# Reading an Antibody Interface on a YdhG-like Domain

## The starting design and how it sits

The target is a YdhG-like domain-containing protein from Alphaproteobacteria, and the binder is an antibody Fv, a paired heavy and light variable domain. All structures and outcomes here are computed predictions, not measurements, and whether any of these designs really binds is unknown.

Binder residues carry the prefix H: (heavy chain) or L: (light chain); target residues have no prefix. Numbering runs sequentially along each chain shown, not by an antibody numbering scheme.

Target sequence: MGKSQTVEEFLSALSHRRIDDIRALRRILLGVDPGVSERIKWNAPSFCWAGDDRITMRLHPGDRLELILHRGVKTKDASTFRFVDPTGRIEWAAPDRGVVRINDPEADIEELVALAKAWFAATA

Starting design: VH: EVKLLESGGGLVQPGGSQKLSCAASGFPFDLYRMSWVRQAPGKGLEWIGEIRAVSGSVNYTPSLKDKFIISRDNAKNTLYLQMSKVRSEDTALYYCARKRGYYIPYWGQGTTLTVSS VL: DIVMTQAAFSNPVTLGTSASISCRSSKSLLDSDRKYALYWYLQKPGQSPQLLIYQASKRNSGVPDRFSSSGSGTDFTLRISRVEAEDVGVYYCAQSREGTLTFGGGTKLEIK

In silico complex, binder last:
Amino acid sequence: MGKSQTVEEFLSALSHRRIDDIRALRRILLGVDPGVSERIKWNAPSFCWAGDDRITMRLHPGDRLELILHRGVKTKDASTFRFVDPTGRIEWAAPDRGVVRINDPEADIEELVALAKAWFAATA
Amino acid sequence: EVKLLESGGGLVQPGGSQKLSCAASGFPFDLYRMSWVRQAPGKGLEWIGEIRAVSGSVNYTPSLKDKFIISRDNAKNTLYLQMSKVRSEDTALYYCARKRGYYIPYWGQGTTLTVSS
Amino acid sequence: DIVMTQAAFSNPVTLGTSASISCRSSKSLLDSDRKYALYWYLQKPGQSPQLLIYQASKRNSGVPDRFSSSGSGTDFTLRISRVEAEDVGVYYCAQSREGTLTFGGGTKLEIK
């Protein structure tokens, strides 16, 4: 292992009870816009927009599956940042950092696409 | 627009086999659960089961659990219903359905299977 | 399994008046999200079923506001105000509380 993992290499090696949900969620997020890219960050799949990570999965501990909505690794001024949550599902840790618990991505496709589009637009 | 078109119905003898198809378009088929629902002549709706998009696992109505095989081919945007050893009570109109969460806003036109001796 | 019970027929109704269709489940349909896993479908003569109501009270897109649904626990009612000729058909309630979808037997609405 002398090089960076792709998301597919990471997922193929992952032991997680919700692997099929993780793969469905990945497919949904990549399908939001052709400009979305993916990489491994913080030991999880991360989805990049406008040059930086914006939505990153949280897969541990146990069978956890969450989306972390954020504005990248560098702290930014959030004093005027506002976001209208189209889902009502975001648990906010900061004005510009939220968590969404994922129960069944195949049941929530339209909701997840709307959320990701709005987040990418707000953080561009 | 979501479109679901069933095919493969027709006349089948008791004890025979049949495979129904549903061609899907207008949505990313490989992300959505799909279902089959049947309706015997003059009777109500009976849900057969659903198939997950990614795992391909199937949740059947318990009394129908060993009578049907639901499968899908995501590369062809096609849902299937396989039956073997059909009986007269399997005569019905068979609907393809796309789920949204736990309910069915999208239905096909149905294809009729007729089992006659 | 949860059994969904409907009368097979409603009383015939006069155009422009109200109709009510009842549905009873053998177990509570309240899920862990405090929402009811109850749905209403209409099948018009010769047509595929169409979704009218989801989550016991929410109208599907394109459904006129003269359709409404109420109820709780195990007892639910679909109400149609100002019945029109196009409302003729069979109305099915359905539940998804235990991971399977179960339909009631259907209630036929007839115009006098």

The modelled site is mostly helical and mixes three kinds of surface: acidic (D20, D21, E106, E110, with D104 in a loop), basic (R23, R27) and apolar (A24, I28, I109). The heavy chain makes the main contacts. In its first loop, H:D30 forms a salt bridge with R27, H:L31 packs against R27, I28 and I109, H:Y32 touches I109 and hydrogen-bonds to E110, and H:R33 pairs with D104. In the second, H:R52 pairs with D21 and E106, the backbone of H:A53 hydrogen-bonds to E106, H:V54 rests on A24 and H:S55 on D20. From the third, H:R98 pairs with E110.

## The first and third heavy-chain loops

Trial 1. What happens when H:Y32→W / H:R100→K is made in the first and third loops of the starting design?

Result: the pair is predicted to improve binding and becomes the running best. H:Y32 touched I109 and E110 and hydrogen-bonded to E110; H:W32 keeps only the I109 packing. H:K100 now forms a salt bridge with E110, where H:R100 made only slight contact, while H:R98 gives up its own. A plausible reason is that a larger aromatic ring suits apolar I109 while a lysine keeps E110 paired. The two substitutions are not separated.

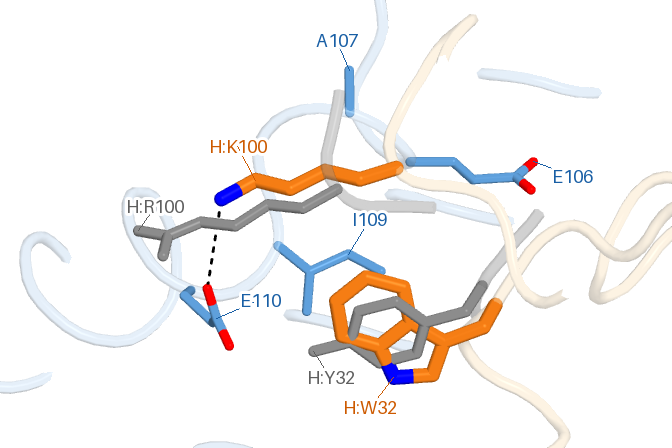
H:Y32→W and H:R100→K near target residues E106, A107, I109 and E110, with old side chains gray, new ones orange and target residues blue. Only one of the repeated predictions is pictured each time, with dashes for its possible hydrogen bonds; the text follows the consensus of the predictions, so the two can differ.

Trial 2. How does the running best respond to H:L31→Y / H:Y102→S, again one substitution in each of these loops?

Result: the predicted effect is positive, and this design is carried forward. H:Y31 packs on the same R27, I28 and I109 as H:L31 did. H:Y102 had only a marginal contact with D104, and H:S102 has no steady one. An aromatic ring can sit well against both an arginine and apolar side chains, which may favor tyrosine, but the contact lists alone do not explain the gain.

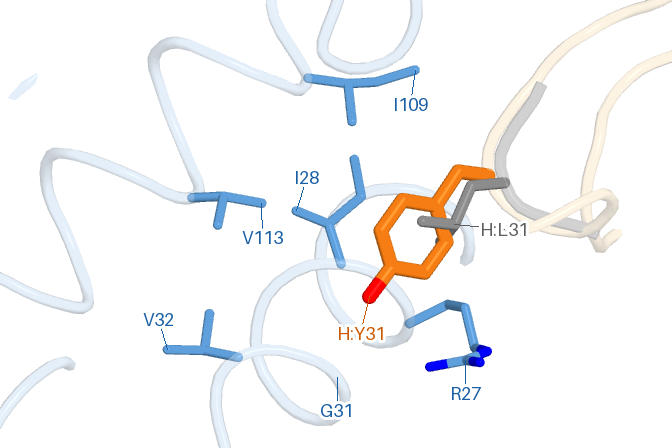
H:L31→Y beside target residues R27, I28, G31, V32, I109 and V113.

Trial 3. Can two arginines be replaced by uncharged residues, as in H:R33→Q / H:R98→I?

Result: this scores far below the running best, which stays unchanged. H:R33 had salt bridges with D104 and E106, plus packing and a backbone hydrogen bond to E106; H:R98 only grazed E110. The variant has no reliably predicted placement, so its new contacts cannot be read. Losing the positive charge that faces D104 and E106 is a likely cause, though both substitutions came together.

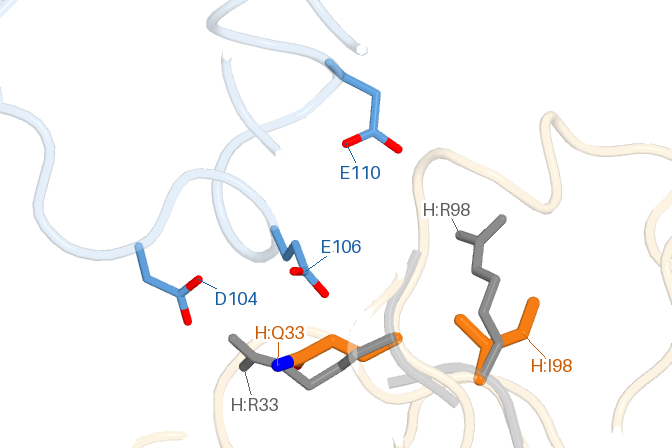
H:R33→Q and H:R98→I laid onto the earlier design's pose, near target residues D104, E106 and E110.

## The second heavy-chain loop

Trial 4. What follows from H:A53→G / H:V54→A / H:P105→D / L:D31→S, two changes in the second heavy loop, one in the third and one in the first light loop?

Result: the set is predicted to be beneficial and is the new running best. The backbone of H:G53 hydrogen-bonds to E106, which H:A53 had only brushed. H:A54 still packs on R23 but drops the R27 contact of H:V54. H:S55 gains packing on R23, while H:R33 loses its packing and backbone bond to E106. H:P105 and L:D31 had no steady target contact, and neither do their replacements. Glycine's small size may let the backbone come close to E106, but four changes share the credit.

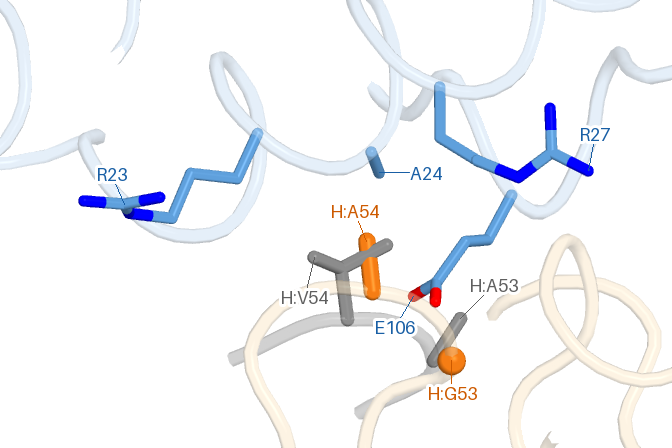
H:V54→A and H:A53→G near target residues R23, A24, R27 and E106.

## Around R27 and D20

Trial 5. Does the running best tolerate small polar residues at two loop positions, H:D30→S / H:S55→N?

Result: the change is computed to be strongly unfavorable and is not kept. H:D30 packed on R27 and formed a salt bridge with it; H:S30 has only a hydrogen bond there. H:N55 keeps the hydrogen bond to D20 and the packing on R23, but not the packing on D20. Elsewhere, H:G53 and H:S57 lose their hydrogen bonds to E106 and D20. Trading a charged partner for a neutral one at R27 probably contributes.

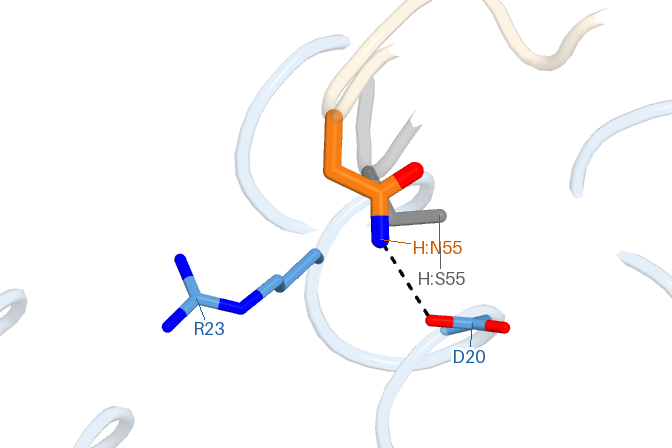
H:S55→N beside target residues D20 and R23.

Trial 6. What if the acid moves from the first loop to the second, with H:D30→S / H:G53→D?

Result: the predicted effect is negative and large, so the running best stands. H:D53 does take over the salt bridge with R27, while H:S30 hardly meets that residue. Yet the backbone hydrogen bond from position 53 to E106 disappears, as do H:S55's contacts with D20 and H:A54's packing on R23. The likely lesson is that relocating the charge saves one contact at the expense of several others.

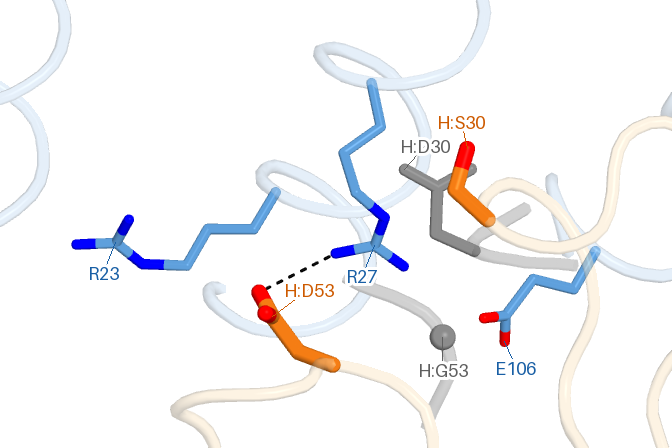
H:G53→D and H:D30→S near target residues R23, R27 and E106.

Trial 7. How do a different ring and one extra methyl group fare in H:Y31→H / H:S57→T?

Result: the pair is predicted to impair binding, plainly but not drastically, and is set aside. H:H31 still packs on R27, I28 and I109 but loses the hydrogen bond that the side chain of H:Y31 made to the backbone of G31. H:T57 keeps the hydrogen bond to D20 and adds packing there. The smaller, more polar ring at 31 is therefore the likelier cause, though the trial does not isolate it.

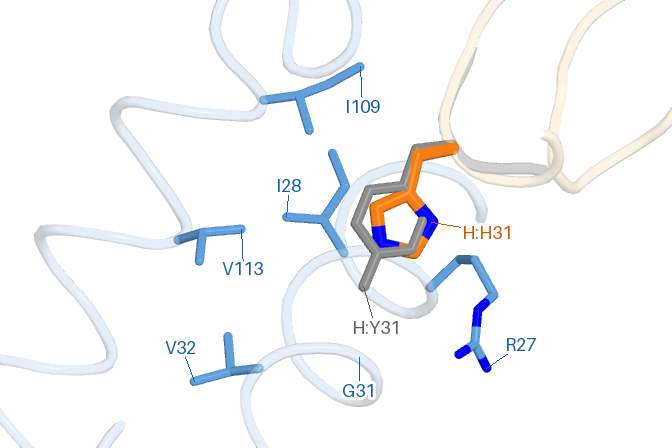
H:Y31→H beside target residues R27, I28, G31, V32, I109 and V113.

Trial 8. Can four loop positions change at once, as H:D30→Q / H:G53→T / H:A54→N / H:S102→V?

Result: this scores far below the running best and is dropped. At stake were H:D30's salt bridge with R27, H:G53's backbone hydrogen bond to E106 and H:A54's packing on R23; H:S102 lay only near D104. The variant's position on the target is not predicted with confidence. Neutral glutamine cannot replace the salt bridge to R27, which may be part of the reason.

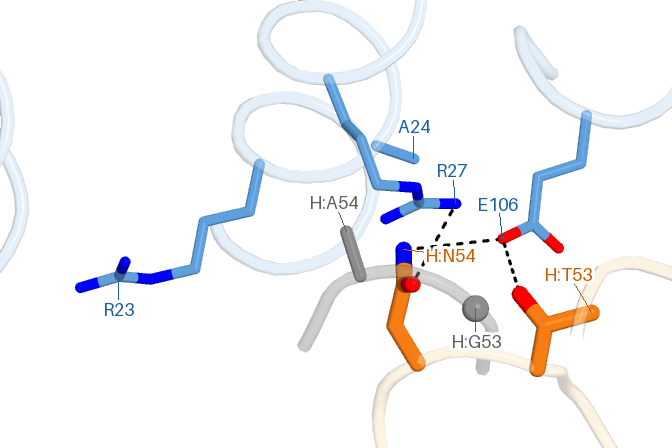
H:A54→N and H:G53→T near target residues R23, A24, R27 and E106.

Trial 9. Is a longer acid acceptable at one position, and a new acid at another, in H:D30→E / H:S55→E?

Result: the substitutions are computed to be highly unfavorable, and the running best remains. H:E30 keeps the charge of H:D30 but has only a faint contact with R27 in place of the salt bridge. H:E55 packs on R23 but loses both the hydrogen bond to D20 and the packing on it. Repulsion between two acids, H:E55 and D20, is a reasonable inference.

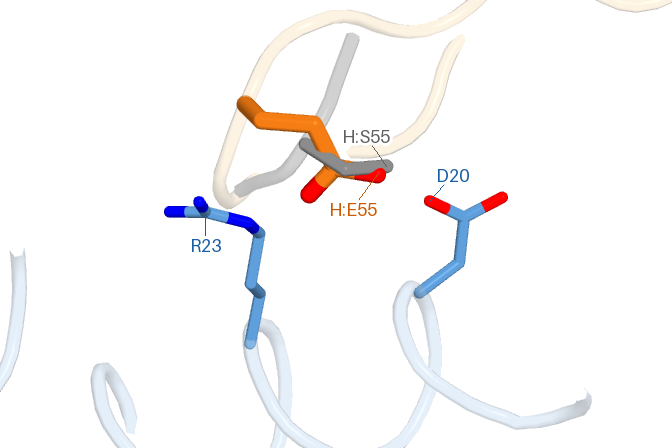
H:S55→E beside target residues D20 and R23.

## H:R52, H:G101 and their neighbors

Trial 10. What becomes of the running best with H:R52→A / H:S55→T / H:S57→T / H:G101→R?

Result: it is predicted to be severely deleterious and is not carried forward. H:R52 had salt bridges with D21 and E106, H:S55 and H:S57 hydrogen-bonded to D20, and H:G101 shared a backbone-to-backbone hydrogen bond with E106. No trustworthy pose remains to show which of these survive. Alanine has no charge to offer the two acids, a probable but not isolated cause.

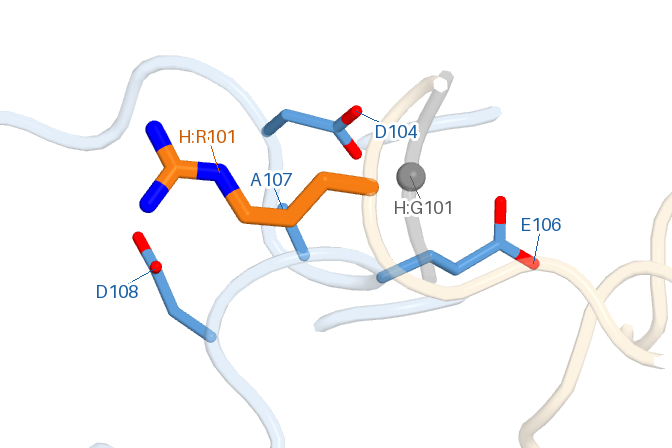
H:G101→R laid onto the earlier design's pose, near target residues D104, E106, A107 and D108.

Trial 11. Do close relatives serve as well in H:D30→E / H:Y31→F / H:W32→Y / H:R52→N?

Result: the set is predicted to impair binding by a wide margin, so nothing changes. The original residues held R27, the backbone of G31, I109 and E110, and the acids D21 and E106. The new arrangement is too uncertain to interpret. Asparagine lacks arginine's charge and phenylalanine lacks tyrosine's hydroxyl, so polar contacts were probably lost, but the blame cannot be divided.

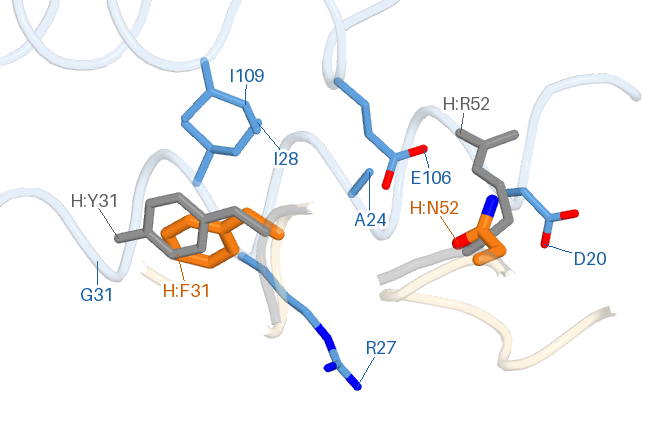
H:Y31→F and H:R52→N near target residues D20, A24, R27, I28, G31, E106 and I109.

Trial 12. What does H:Y31→K / H:R52→G / H:S57→T / H:G101→S do across the three heavy loops?

Result: the predicted effect is negative and large; the running best is kept. H:Y31 packed on R27, I28 and I109, and H:R52 paired with D21 and E106. The model does not settle on a placement for the variant. A lysine facing R27 sets like charges together, while glycine at 52 leaves the acids unpaired; either could matter.

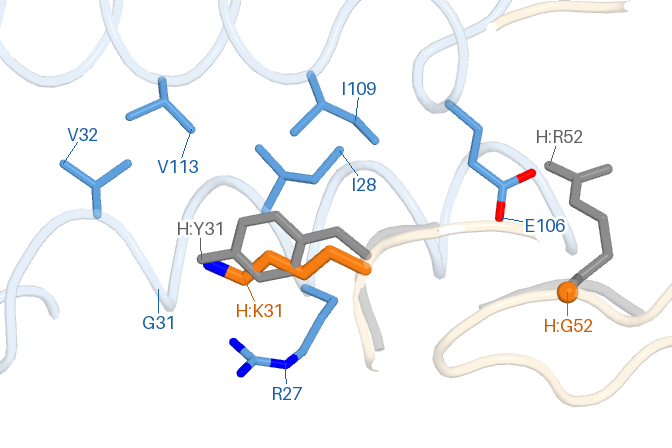
H:Y31→K and H:R52→G laid onto the earlier design's pose, near target residues R27, I28, G31, V32, E106, I109 and V113.

Trial 13. How does the running best take just two changes, H:S57→D / H:G101→T?

Result: this pair scores far below it and is discarded. H:S57 gave a hydrogen bond to D20, and H:G101 a backbone-to-backbone one with E106. The variant's pose is unclear. An aspartate near D20 would be expected to repel it, and threonine adds bulk where glycine had none, but the trial cannot weigh one against the other.

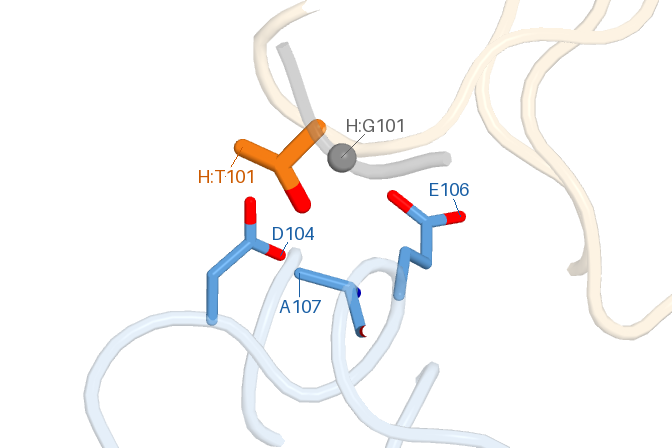
H:G101→T laid onto the earlier design's pose, near target residues D104, E106 and A107.

Trial 14. What is the effect of H:R52→P / L:D33→E, one change in each chain?

Result: it is computed to be strongly unfavorable, and the running best holds. H:R52 paired with D21 and E106 and also packed on D20 and E106, whereas L:D33 only skirted N103. No pose is predicted dependably. Because L:E33 keeps its charge at a marginal contact, the loss of arginine's charge at 52 is the likelier problem.

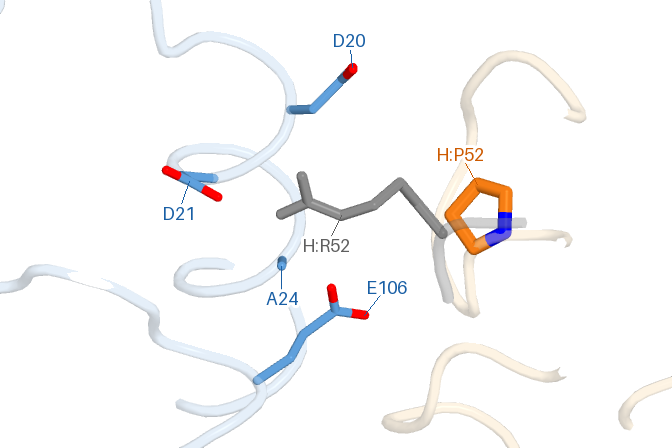
H:R52→P near target residues D20, D21, A24 and E106.

Trial 15. Can the third heavy loop become more hydrophobic through H:K100→F / H:S102→L?

Result: the pair is predicted to be deleterious, again by a large margin, and is rejected. H:K100 packed on A107, and H:S102 came only marginally close to D104. The variant's placement is not resolved. Bulky apolar side chains may suit this acidic neighborhood poorly, but the few contacts lost do not fully explain so large a drop.

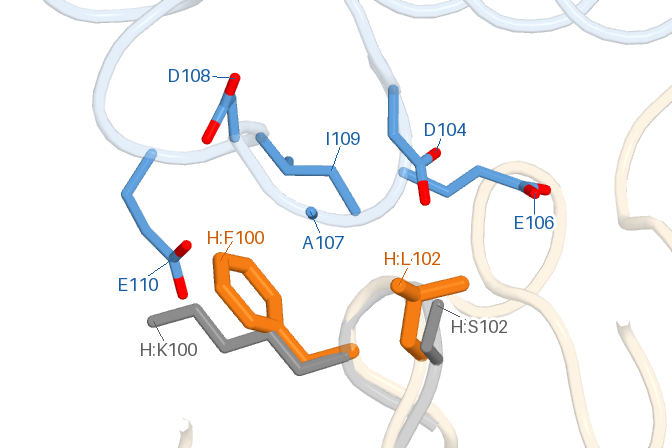
H:K100→F and H:S102→L laid onto the earlier design's pose, near target residues D104, E106, A107, D108, I109 and E110.

Trial 16. What happens with H:Y31→H / H:R52→G / H:G101→Y / L:D33→R?

Result: binding is predicted to be greatly impaired, and the running best is unchanged. The replaced residues supplied the contacts to R27, I28, I109 and G31, the salt bridges with D21 and E106, and the backbone bond to E106; L:D33 was peripheral. The new pose cannot be trusted. Losing the charge of H:R52 is again a likely contributor, not a proven one.

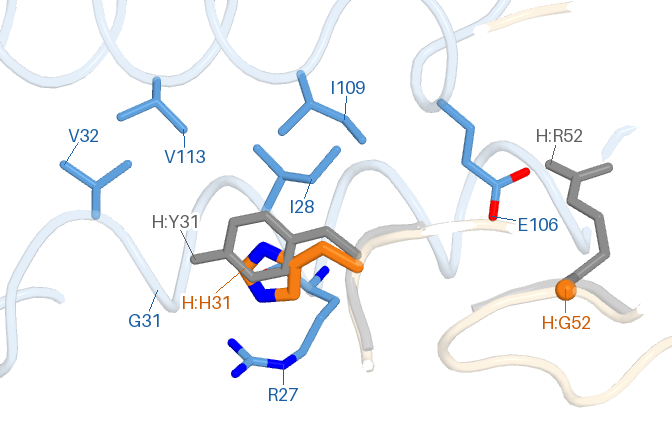
H:Y31→H and H:R52→G laid onto the earlier design's pose, near target residues R27, I28, G31, V32, E106, I109 and V113.

The overall best is the design reached in trial 4, which ranks far above the starting design in the predictions.

Final design: VH: EVKLLESGGGLVQPGGSQKLSCAASGFPFDYWRMSWVRQAPGKGLEWIGEIRGASGSVNYTPSLKDKFIISRDNAKNTLYLQMSKVRSEDTALYYCARKKGSYIDYWGQGTTLTVSS VL: DIVMTQAAFSNPVTLGTSASISCRSSKSLLSSDRKYALYWYLQKPGQSPQLLIYQASKRNSGVPDRFSSSGSGTDFTLRISRVEAEDVGVYYCAQSREGTLTFGGGTKLEIK

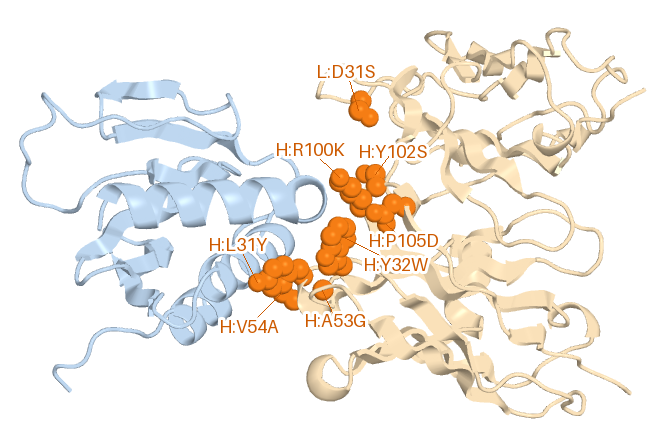
The whole final complex, with the target pale blue, the binder pale orange and the side chains that differ from the start shown as orange spheres.

## What this target wants from a binder

The predictions favor a heavy chain that matches charge for charge around a small apolar center. Most lessons below rest on substitutions made together, so they are leanings, not proofs.

Opposite the acids D21, E106 and D104, they favor arginine at H:52 and H:33. Every trial that removed H:R52 fared far worse, whether the replacement was alanine, asparagine, glycine or proline; H:R33 was tested only once, alongside another change.

Opposite R27, they favor aspartate at H:30. Serine, glutamine and even glutamate all accompanied large losses, so charge alone does not seem to be enough.

Over R27, I28 and I109, they favor aromatic side chains: tyrosine at H:31, whose hydroxyl also reaches the backbone of G31, and tryptophan at H:32. Histidine at H:31 looks weaker.

Near D20 and E106, small residues do best: glycine at H:53 and H:101, alanine at H:54, and serine at H:55 and H:57. Added acids are best avoided here, and bulk at H:53 or H:101 looks risky. In the third loop, lysine at H:100 and serine at H:102 are preferred to the larger apolar residues tried.